The target was an NAD-dependent dehydratase from Bacteroidota.

Target sequence: MKKKIIIIGANGRISRHLIDFLKENETYQLTLFSRHTKEVAEQAPDANIIQGDALDSEQLDRAIKGQDIVFVNVDGPMNKFADLIVTSMNKNNVKRLIFTTSLGIYKEIPGKFGEWNEAIIGQDLVRYREAADIIEASDLDYTVVRPSWLTDNDEMDFETTQKGESFIGTEVSRKAVAAYIRDIIESGKDVKASVGVNKPGVYDDKPSFIDFNI

Starting minibinder sequence: SKRLLTKEFMEEQLEKIKRIMEIAGDPAKRKELARLQDELARDLGEVEGPPAQILFVLFEVIDRIIEAGDFEKLPKLNKPVRNLEKRAEKLN

Folding the sequences together gives this model.
């Protein structure tokens, strides 16, 4: 019996890498949910394709019903997304959630990098933290994923940081974040966890691709 | 839905940034400044990718400099602007 995996926000770049990793595994049945489905339908012709809005509770309920794993990679009103996803998963008795947020949501970044990050995206982090709080208050088997600043480098190396630990990595490729997500889908690790993901060995006061200071 | 990041889009945003840096300390230009800041914030929220992230960071830094009234720091950002123009040439 195949493990049913729904990807909400399937057209996002992390999602596109994850689809490539998962579509080769014949033990998975993919459902790809996004507002725009043309590109992902071409990418994974054997997947179930659902065109929908993650802010529509009825569309979410129909899409989540019968799934084994829900992966969420969306941007917008993150607190509303989290509330709707948790509500739908509880209603449909689906337990496994992997939900993408951001580095810095717990103020876990020390030093000058932490100050820089707060200065640049601190206002945006509020709704990401609210989403994480909603998820962490649930009874779901959740993983909150906290990627560092994203690159499109063709590389898969990553390291992880658990909640409560300082997070110092300044960047990570989208492909590497997708590789982490594939790994925990396969292993079942990091249940009821919040995990920072970054490129090993890259630590600085800002991401390497930012060549100017505040 | 995110817009496609193009050379033309990047050049358009960089021209707005250069204008912002030129007029930021001029009280007579406050309406034009506010309009450009609003346009940049709106347009940058609709694209993604590493050059867009750099552009977003540059805009946030400029906005903070202006908010603090530290206008003398703006010329230090001329080089990052030129570097982004070079990156824009590599799009496509």
């Amino acid at each position: 019996m195949k493990k049913k995996i729904i990807i909400i926000g399937a057209n996002g770049r992390i999602s596109r890498h994850l689809i490539d990793f998962l579509k080769e595994n014949e033990t998975y049945q993919l459902t790809l949910f996004s507002r725009h489905t043309k590109e992902v339908a071409e990418q994974a012709p054997d997947a179930n394709i659902i065109q929908g809005d993650a802010l529509d509770s009825e569309q979410l309920d129909r899409a989540i019903k019968g799934q084994d794993i829900v992966f969420v990679n969306v941007d917008g009103p993150m607190n509303k997304f989290a509330d709707l996803i948790v509500t739908s998963m509880n209603k449909n008795n689906v337990k496994r959630l992997i939900f993408t947020t951001s580095l810095g949501i717990y103020k876990e970044i020390p030093g000058k990098f932490g100050e820089w990050n707060e200065a640049i995206i601190g206002q945006d982090l509020v709704r990401y933290r609210e989403a994480a709080d909603i998820i962490e208050a649930s009874d779901l088997d959740y993983t909150v994923v906290r990627p560092s600043w994203l690159t499109d480098n063709d590389e898969m190396d990553f390291e992880t940081t658990q909640k409560g630990e300082s997070f110092i990595g300044t960047e990570v490729s989208r492909k590497a974040v997708a590789a982490y997500i594939r790994d925990i889908i396969e292993s079942g690790k990091d249940v009821k966890a919040s995990v920072g993901v970054n490129k090993p060995g890259v630590y600085d006061d800002k991401p390497s691709f930012i060549d100017f200071n505040i | 839905s995110k817009r496609l990041l193009t050379k033309e889009f990047m050049e358009e945003q960089l021209e707005k940034i250069k204008r912002i840096m030129e007029i930021a300390g001029d009280p007579a230009k406050r309406k034009e400044l506010a309009r450009l800041q609003d346009e940049l914030a709106r347009d940058l929220g609709e694209v993604e990718g590493p050059p867009a992230q750099i552009l977003f960071v540059l805009f946030e830094v400029i906005d903070r400099i202006i908010e603090a009234g530290d206008f003398e720091k703006l010329p230090k950002l001329n080089k990052p602007v030129r570097n982004l123009e070079k990156r824009a040439e590599k799009l496509n």

All structures and binding effects described here were predicted computationally, and none was measured in an experiment.

## Mutant 1: E60R

E60R, in helix 3 of the binder, was predicted to bind more tightly than the starting design. Glu60 had only grazed the target's Ile120. Arg60 lay against that residue, hydrogen-bonded to its backbone and formed a salt bridge with target Asp124. The longer, positive side chain probably suited a surface where a hydrophobic residue sat near an acidic one. This mutant became the parent for subsequent mutations.

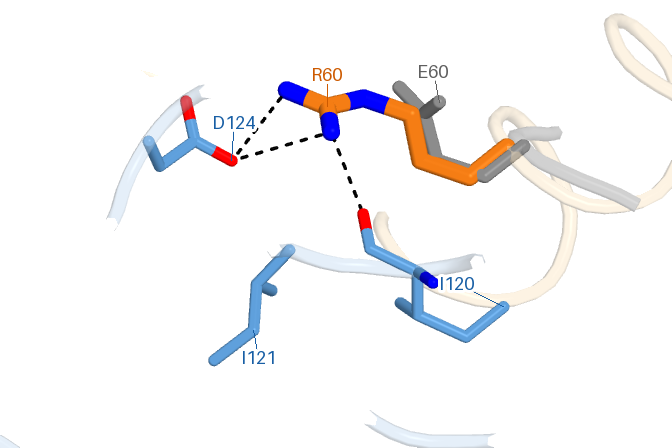
E60R, with the old side chain in gray, the new one in orange, and target Ile120, Ile121 and Asp124 in blue. Only one of the repeated predictions is pictured each time, with dashes for its possible hydrogen bonds; some don't hold up in repeat predictions, and the text doesn't count them.

## Mutant 2: E48Q

The binder loop mutation E48Q left predicted affinity about the same. Glu48 had rested against target Arg13 and formed a salt bridge with it, whereas neutral Gln48 only brushed target Arg13 and Arg174. The contacts did not explain why losing the charge pair cost so little. The parent kept Glu48.

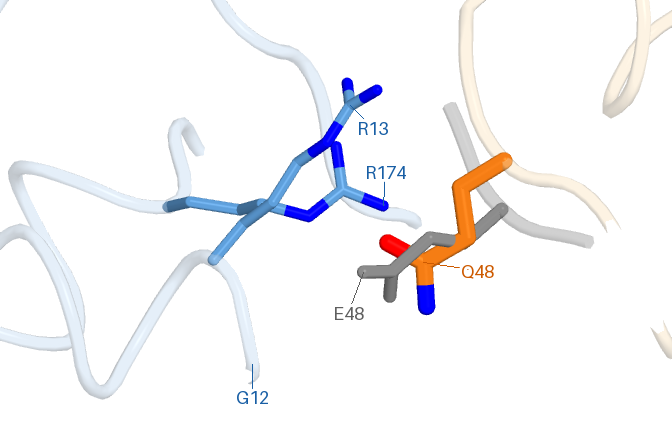
E48Q beside target Gly12, Arg13 and Arg174.

## Mutant 3: P80R

With P80R in helix 4, the binder ranked lower than the parent. Arg80 preserved proline's contact with target Phe212 and added packing, a salt bridge and a backbone hydrogen bond at target Asp211. Elsewhere, however, binder Ile54 lost contact with Phe212, and binder Asn83 lost its hydrogen bond to Asp211. Disturbing these interactions may have outweighed the new ones, and Pro80 stayed.

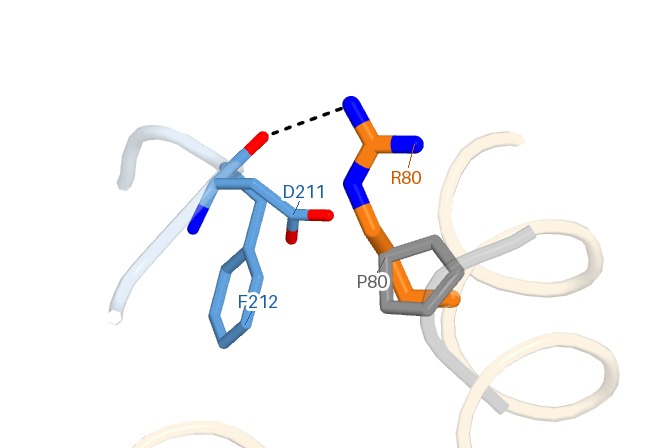
P80R with target Asp211 and Phe212.

## Mutant 4: L4D

L4D, in the binder's N-terminal loop, gave a predicted gain. Leu4 had made no consistent contact with the target, while Asp4 formed a salt bridge with target Arg13. A negative charge near that arginine plausibly made use of a position that had contributed little to the interface. The new parent carried both L4D and E60R.

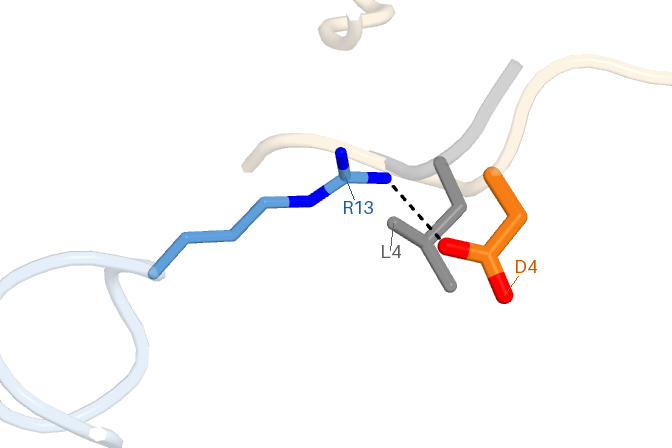
L4D and the target's Arg13.

## Mutant 5: L58Y

Predicted affinity decreased sharply with L58Y in helix 3. Like leucine, Tyr58 sat against target Phe212, and it also hydrogen-bonded to target Asp211. However, the salt bridge between binder Lys2 and target Asp75 disappeared, as did the packing of binder Arg60 against target Ile120. The bulkier ring may have shifted how the binder sat on the target. Leu58 was retained.

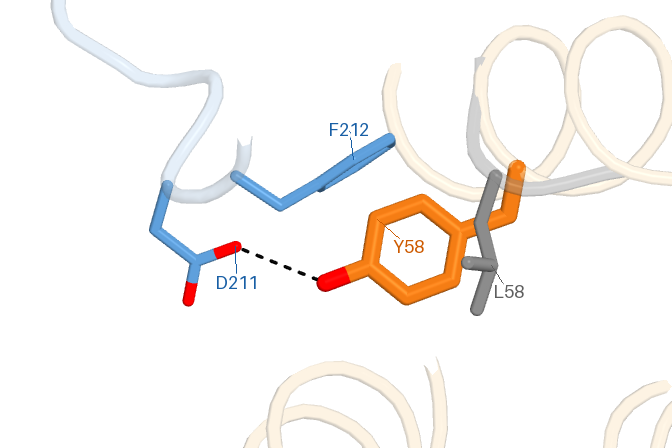
L58Y next to target Asp211 and Phe212.

## Mutant 6: Q53M

Q53M, also in helix 3, ranked about level with the parent. Gln53 had hydrogen-bonded to the backbone of target Leu150 and touched target Phe209. Met53 gave up the hydrogen bond but nestled against target Trp149, Leu150 and Phe209, while binder Asp4 lost its salt bridge to target Arg13. Broader hydrophobic contact seemed to offset the polar losses. The mutation was not carried forward.

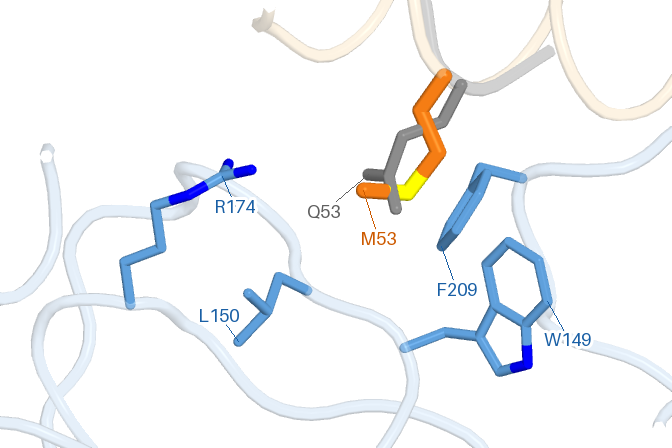
Q53M among target Trp149, Leu150, Arg174 and Phe209.

## Mutant 7: N83Y

The helix 4 mutant N83Y was predicted to bind much more weakly. Asn83 had made a hydrogen bond to target Asp211, and Tyr83 found no stable partner on the target. The short amide probably placed a donor at a distance and angle that the longer aromatic side chain could not match. Asn83 remained in the parent.

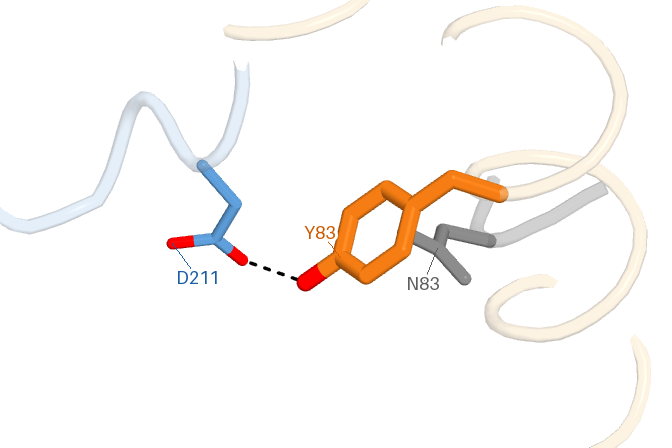
N83Y shown with target Asp211.

## Mutant 8: R64K

R64K in helix 3 produced no clear change in predicted binding. Lys64 kept arginine's packing against target Ala119 but not its hydrogen bond to that residue's backbone, and binder Lys2 gained packing against target Asp75. The hydrogen bond therefore appeared dispensable, at least with another flexible, positive side chain in place. The parent kept Arg64.

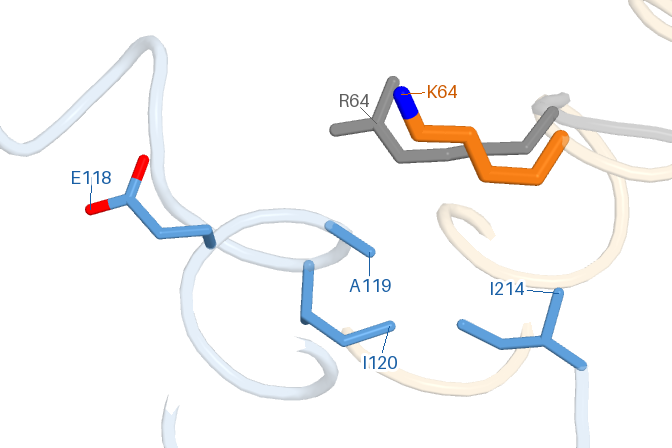
R64K near target Glu118, Ala119, Ile120 and Ile214.

## Mutant 9: R64W

At the same position, R64W gave a predicted loss. Trp64 touched target Ala119 and Ile214 but lacked the backbone hydrogen bond, and binder Pro50 lost contact with target Asp152. Because lysine had dropped the same hydrogen bond without penalty, the rigid bulk of tryptophan or the missing positive charge was the likelier cause. The mutation was set aside.

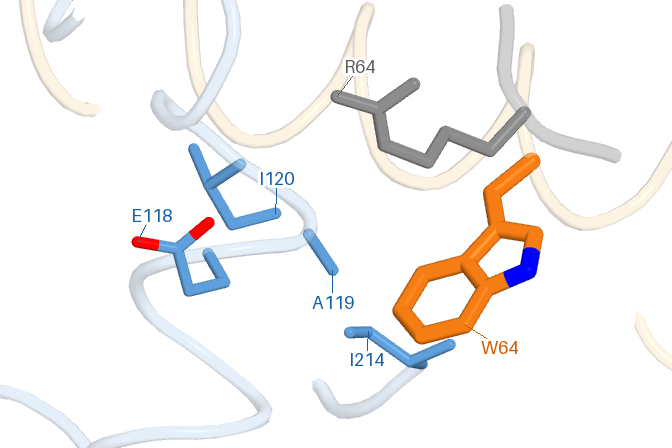
R64W with target Glu118, Ala119, Ile120 and Ile214.

## Mutant 10: I54L

I54L, in helix 3, ranked far lower than the parent. Ile54 had contacted target Phe209, Ile210 and Phe212, and Leu54 no longer reached Phe212. Binder Leu77 picked up target Ile214, but binder Asn83 lost its hydrogen bond to target Asp211. Isoleucine and leucine differ in branching rather than size, which suggested that this patch was sensitive to side-chain shape. Ile54 was kept.

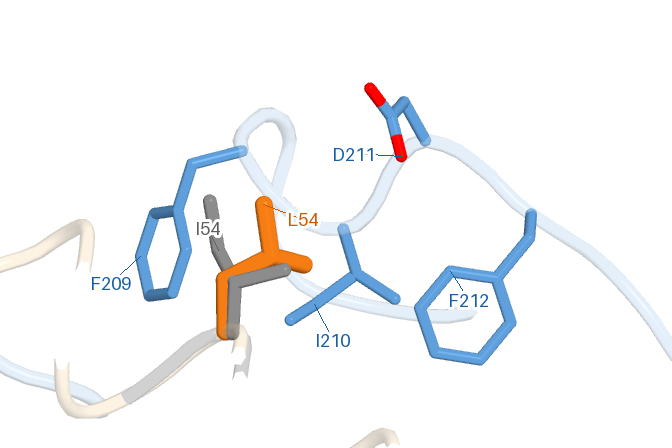
I54L alongside target Phe209, Ile210, Asp211 and Phe212.

## Mutant 11: P80Q

The binder was predicted to bind more weakly with P80Q in helix 4. Gln80 still met target Phe212, and binder Lys2 gained packing against target Asp75, but the hydrogen bond from binder Asn83 to target Asp211 was lost, as it had been with P80R. Proline's constrained backbone may have helped to position Asn83 about a helical turn away. The parent was unchanged.

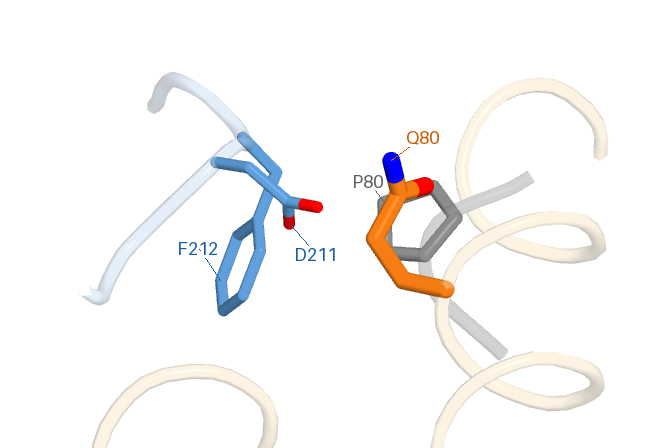
P80Q beside target Asp211 and Phe212.

## Mutant 12: E48L

The loop mutation E48L decreased predicted affinity. Leu48 made only glancing contact with target Arg13, in place of glutamate's packing and salt bridge. The salt bridges from binder Lys2 to target Asp75 and from binder Asp4 to Arg13 also disappeared. Since glutamine had been tolerated, charge loss alone was an unlikely explanation, and a hydrophobic side chain probably fitted these polar surroundings poorly. Glu48 stayed.

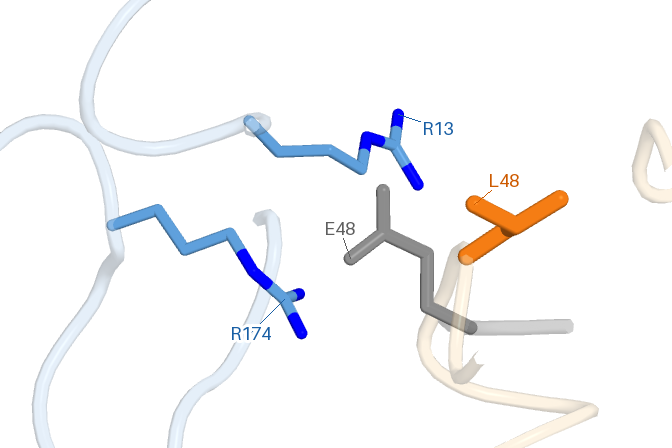
E48L with target Arg13 and Arg174.

## Mutant 13: P50E

Predicted affinity increased with P50E, early in helix 3. Pro50 had rested on target Asp152, whereas Glu50 lay against target Phe209. Binder Glu48 gained a hydrogen bond to the backbone of target Arg13, binder Gln53 gained one to target Arg174, and binder Phe56 reached target Trp149. In exchange, binder Asp4 lost its salt bridge to Arg13, and Gln53 its contact with Phe209.

Glu50 formed no salt bridge with the target itself, so the benefit may have come from the rearrangement around it. P50E joined L4D and E60R in the parent.

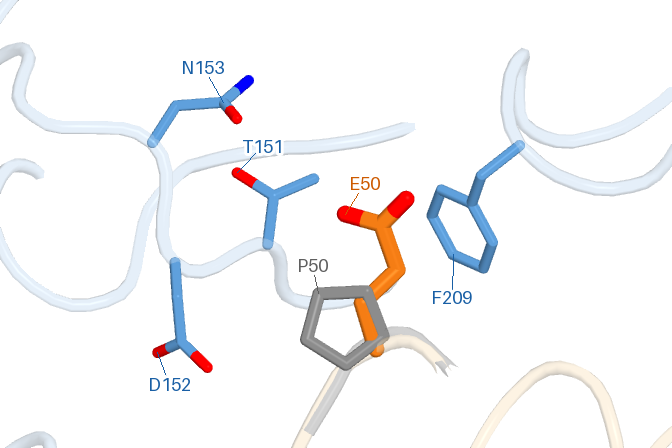
P50E among target Thr151, Asp152, Asn153 and Phe209.

## Mutant 14: R60H

R60H in helix 3 ranked lower than the new parent. His60 only skimmed target Ile120, losing arginine's packing and backbone hydrogen bond there, along with the salt bridge to target Asp124. Histidine is shorter and mostly uncharged at neutral pH. Together with the original glutamate, it suggested that this site favored both reach and positive charge. Arg60 was retained.

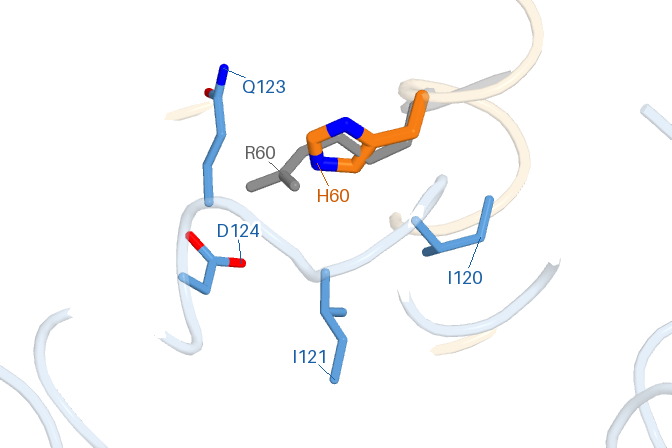
R60H near target Ile120, Ile121, Gln123 and Asp124.

## Mutant 15: E50M

E50M, in helix 3, brought a predicted loss. Met50 kept the contact with target Phe209 and added target Thr151. Binder Ile54 regained target Phe212 and binder Arg64 its hydrogen bond to the backbone of target Ala119, but binder Phe56 lost target Trp149. That aromatic contact accompanied glutamate rather than proline or methionine and may have mattered, although the mixed changes gave no firm explanation. The parent kept Glu50.

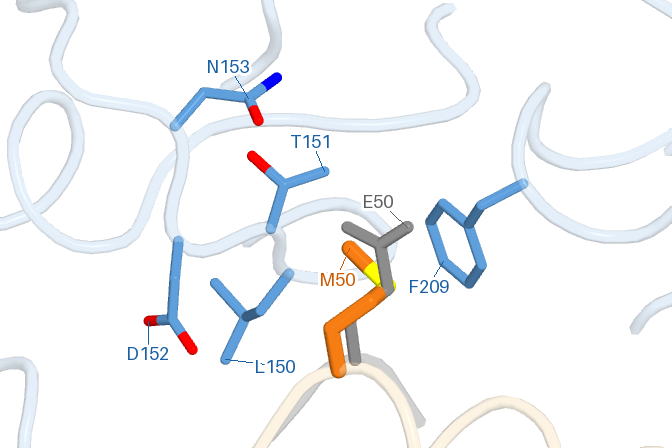
E50M with target Leu150, Thr151, Asp152, Asn153 and Phe209.

## Mutant 16: P80Q with Glu50 present

P80Q, this time made in the parent carrying Glu50, was again predicted to bind more weakly. Gln80 maintained the packing against target Phe212, while binder Asn83 once more lost its hydrogen bond to target Asp211. The same pattern in a different parent supported the inference that proline helped to orient helix 4. Pro80 stayed.

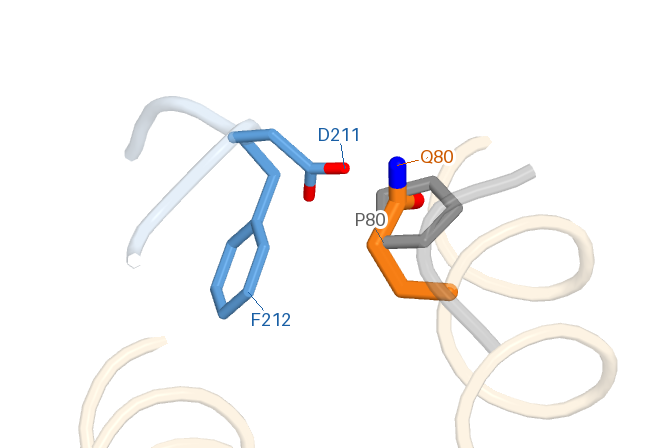
P80Q shown with the target's Asp211 and Phe212.

## The final design and what the target favored

The best design was mutant 13, which combined L4D, P50E and E60R. It ranked far higher than the start, and its interface was predicted with confidence.

Final sequence: SKRDLTKEFMEEQLEKIKRIMEIAGDPAKRKELARLQDELARDLGEVEGEPAQILFVLFRVIDRIIEAGDFEKLPKLNKPVRNLEKRAEKLN

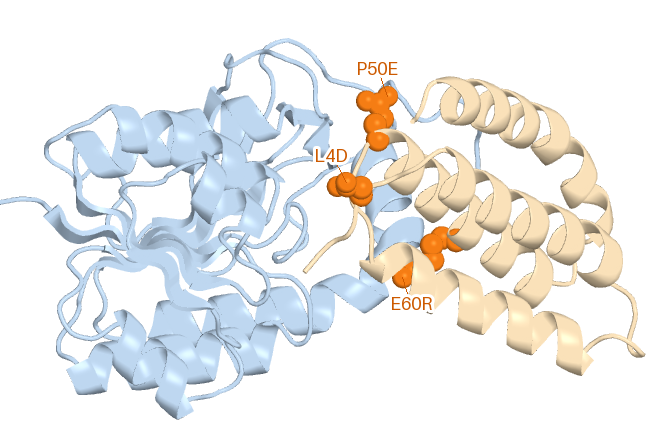
The final complex, with the target in pale blue, the binder in pale orange and the side chains changed by L4D, P50E and E60R as orange spheres.

The predictions favored a hydrophobic face on binder helix 3, where Ile54, Phe56, Val57, Leu58 and Val61 covered target residues including Trp116, Ile120, Trp149, Phe209 and Phe212. Binder Leu77 and Pro80 met Phe212 from helix 4. Shape appeared critical here, since different branching at position 54 or a tyrosine at 58 brought large predicted losses.

Around that face, the favored binder had a long, positive arginine at 60 for target Ile120 and Asp124, a short asparagine at 83 for target Asp211, and glutamate rather than proline or methionine at 50. Aspartate ranked above leucine at binder position 4, although its salt bridge did not persist in the final complex. There was more latitude at binder positions 48 (glutamate or glutamine), 53 (glutamine or methionine) and 64 (arginine or lysine).

The predictions argued against leucine at 48, histidine at 60, tryptophan at 64, and arginine or glutamine in place of Pro80. Most consistently, they favored preserving the hydrogen bond from binder Asn83 to target Asp211: every mutant that lost it ranked lower, even when it gained other contacts.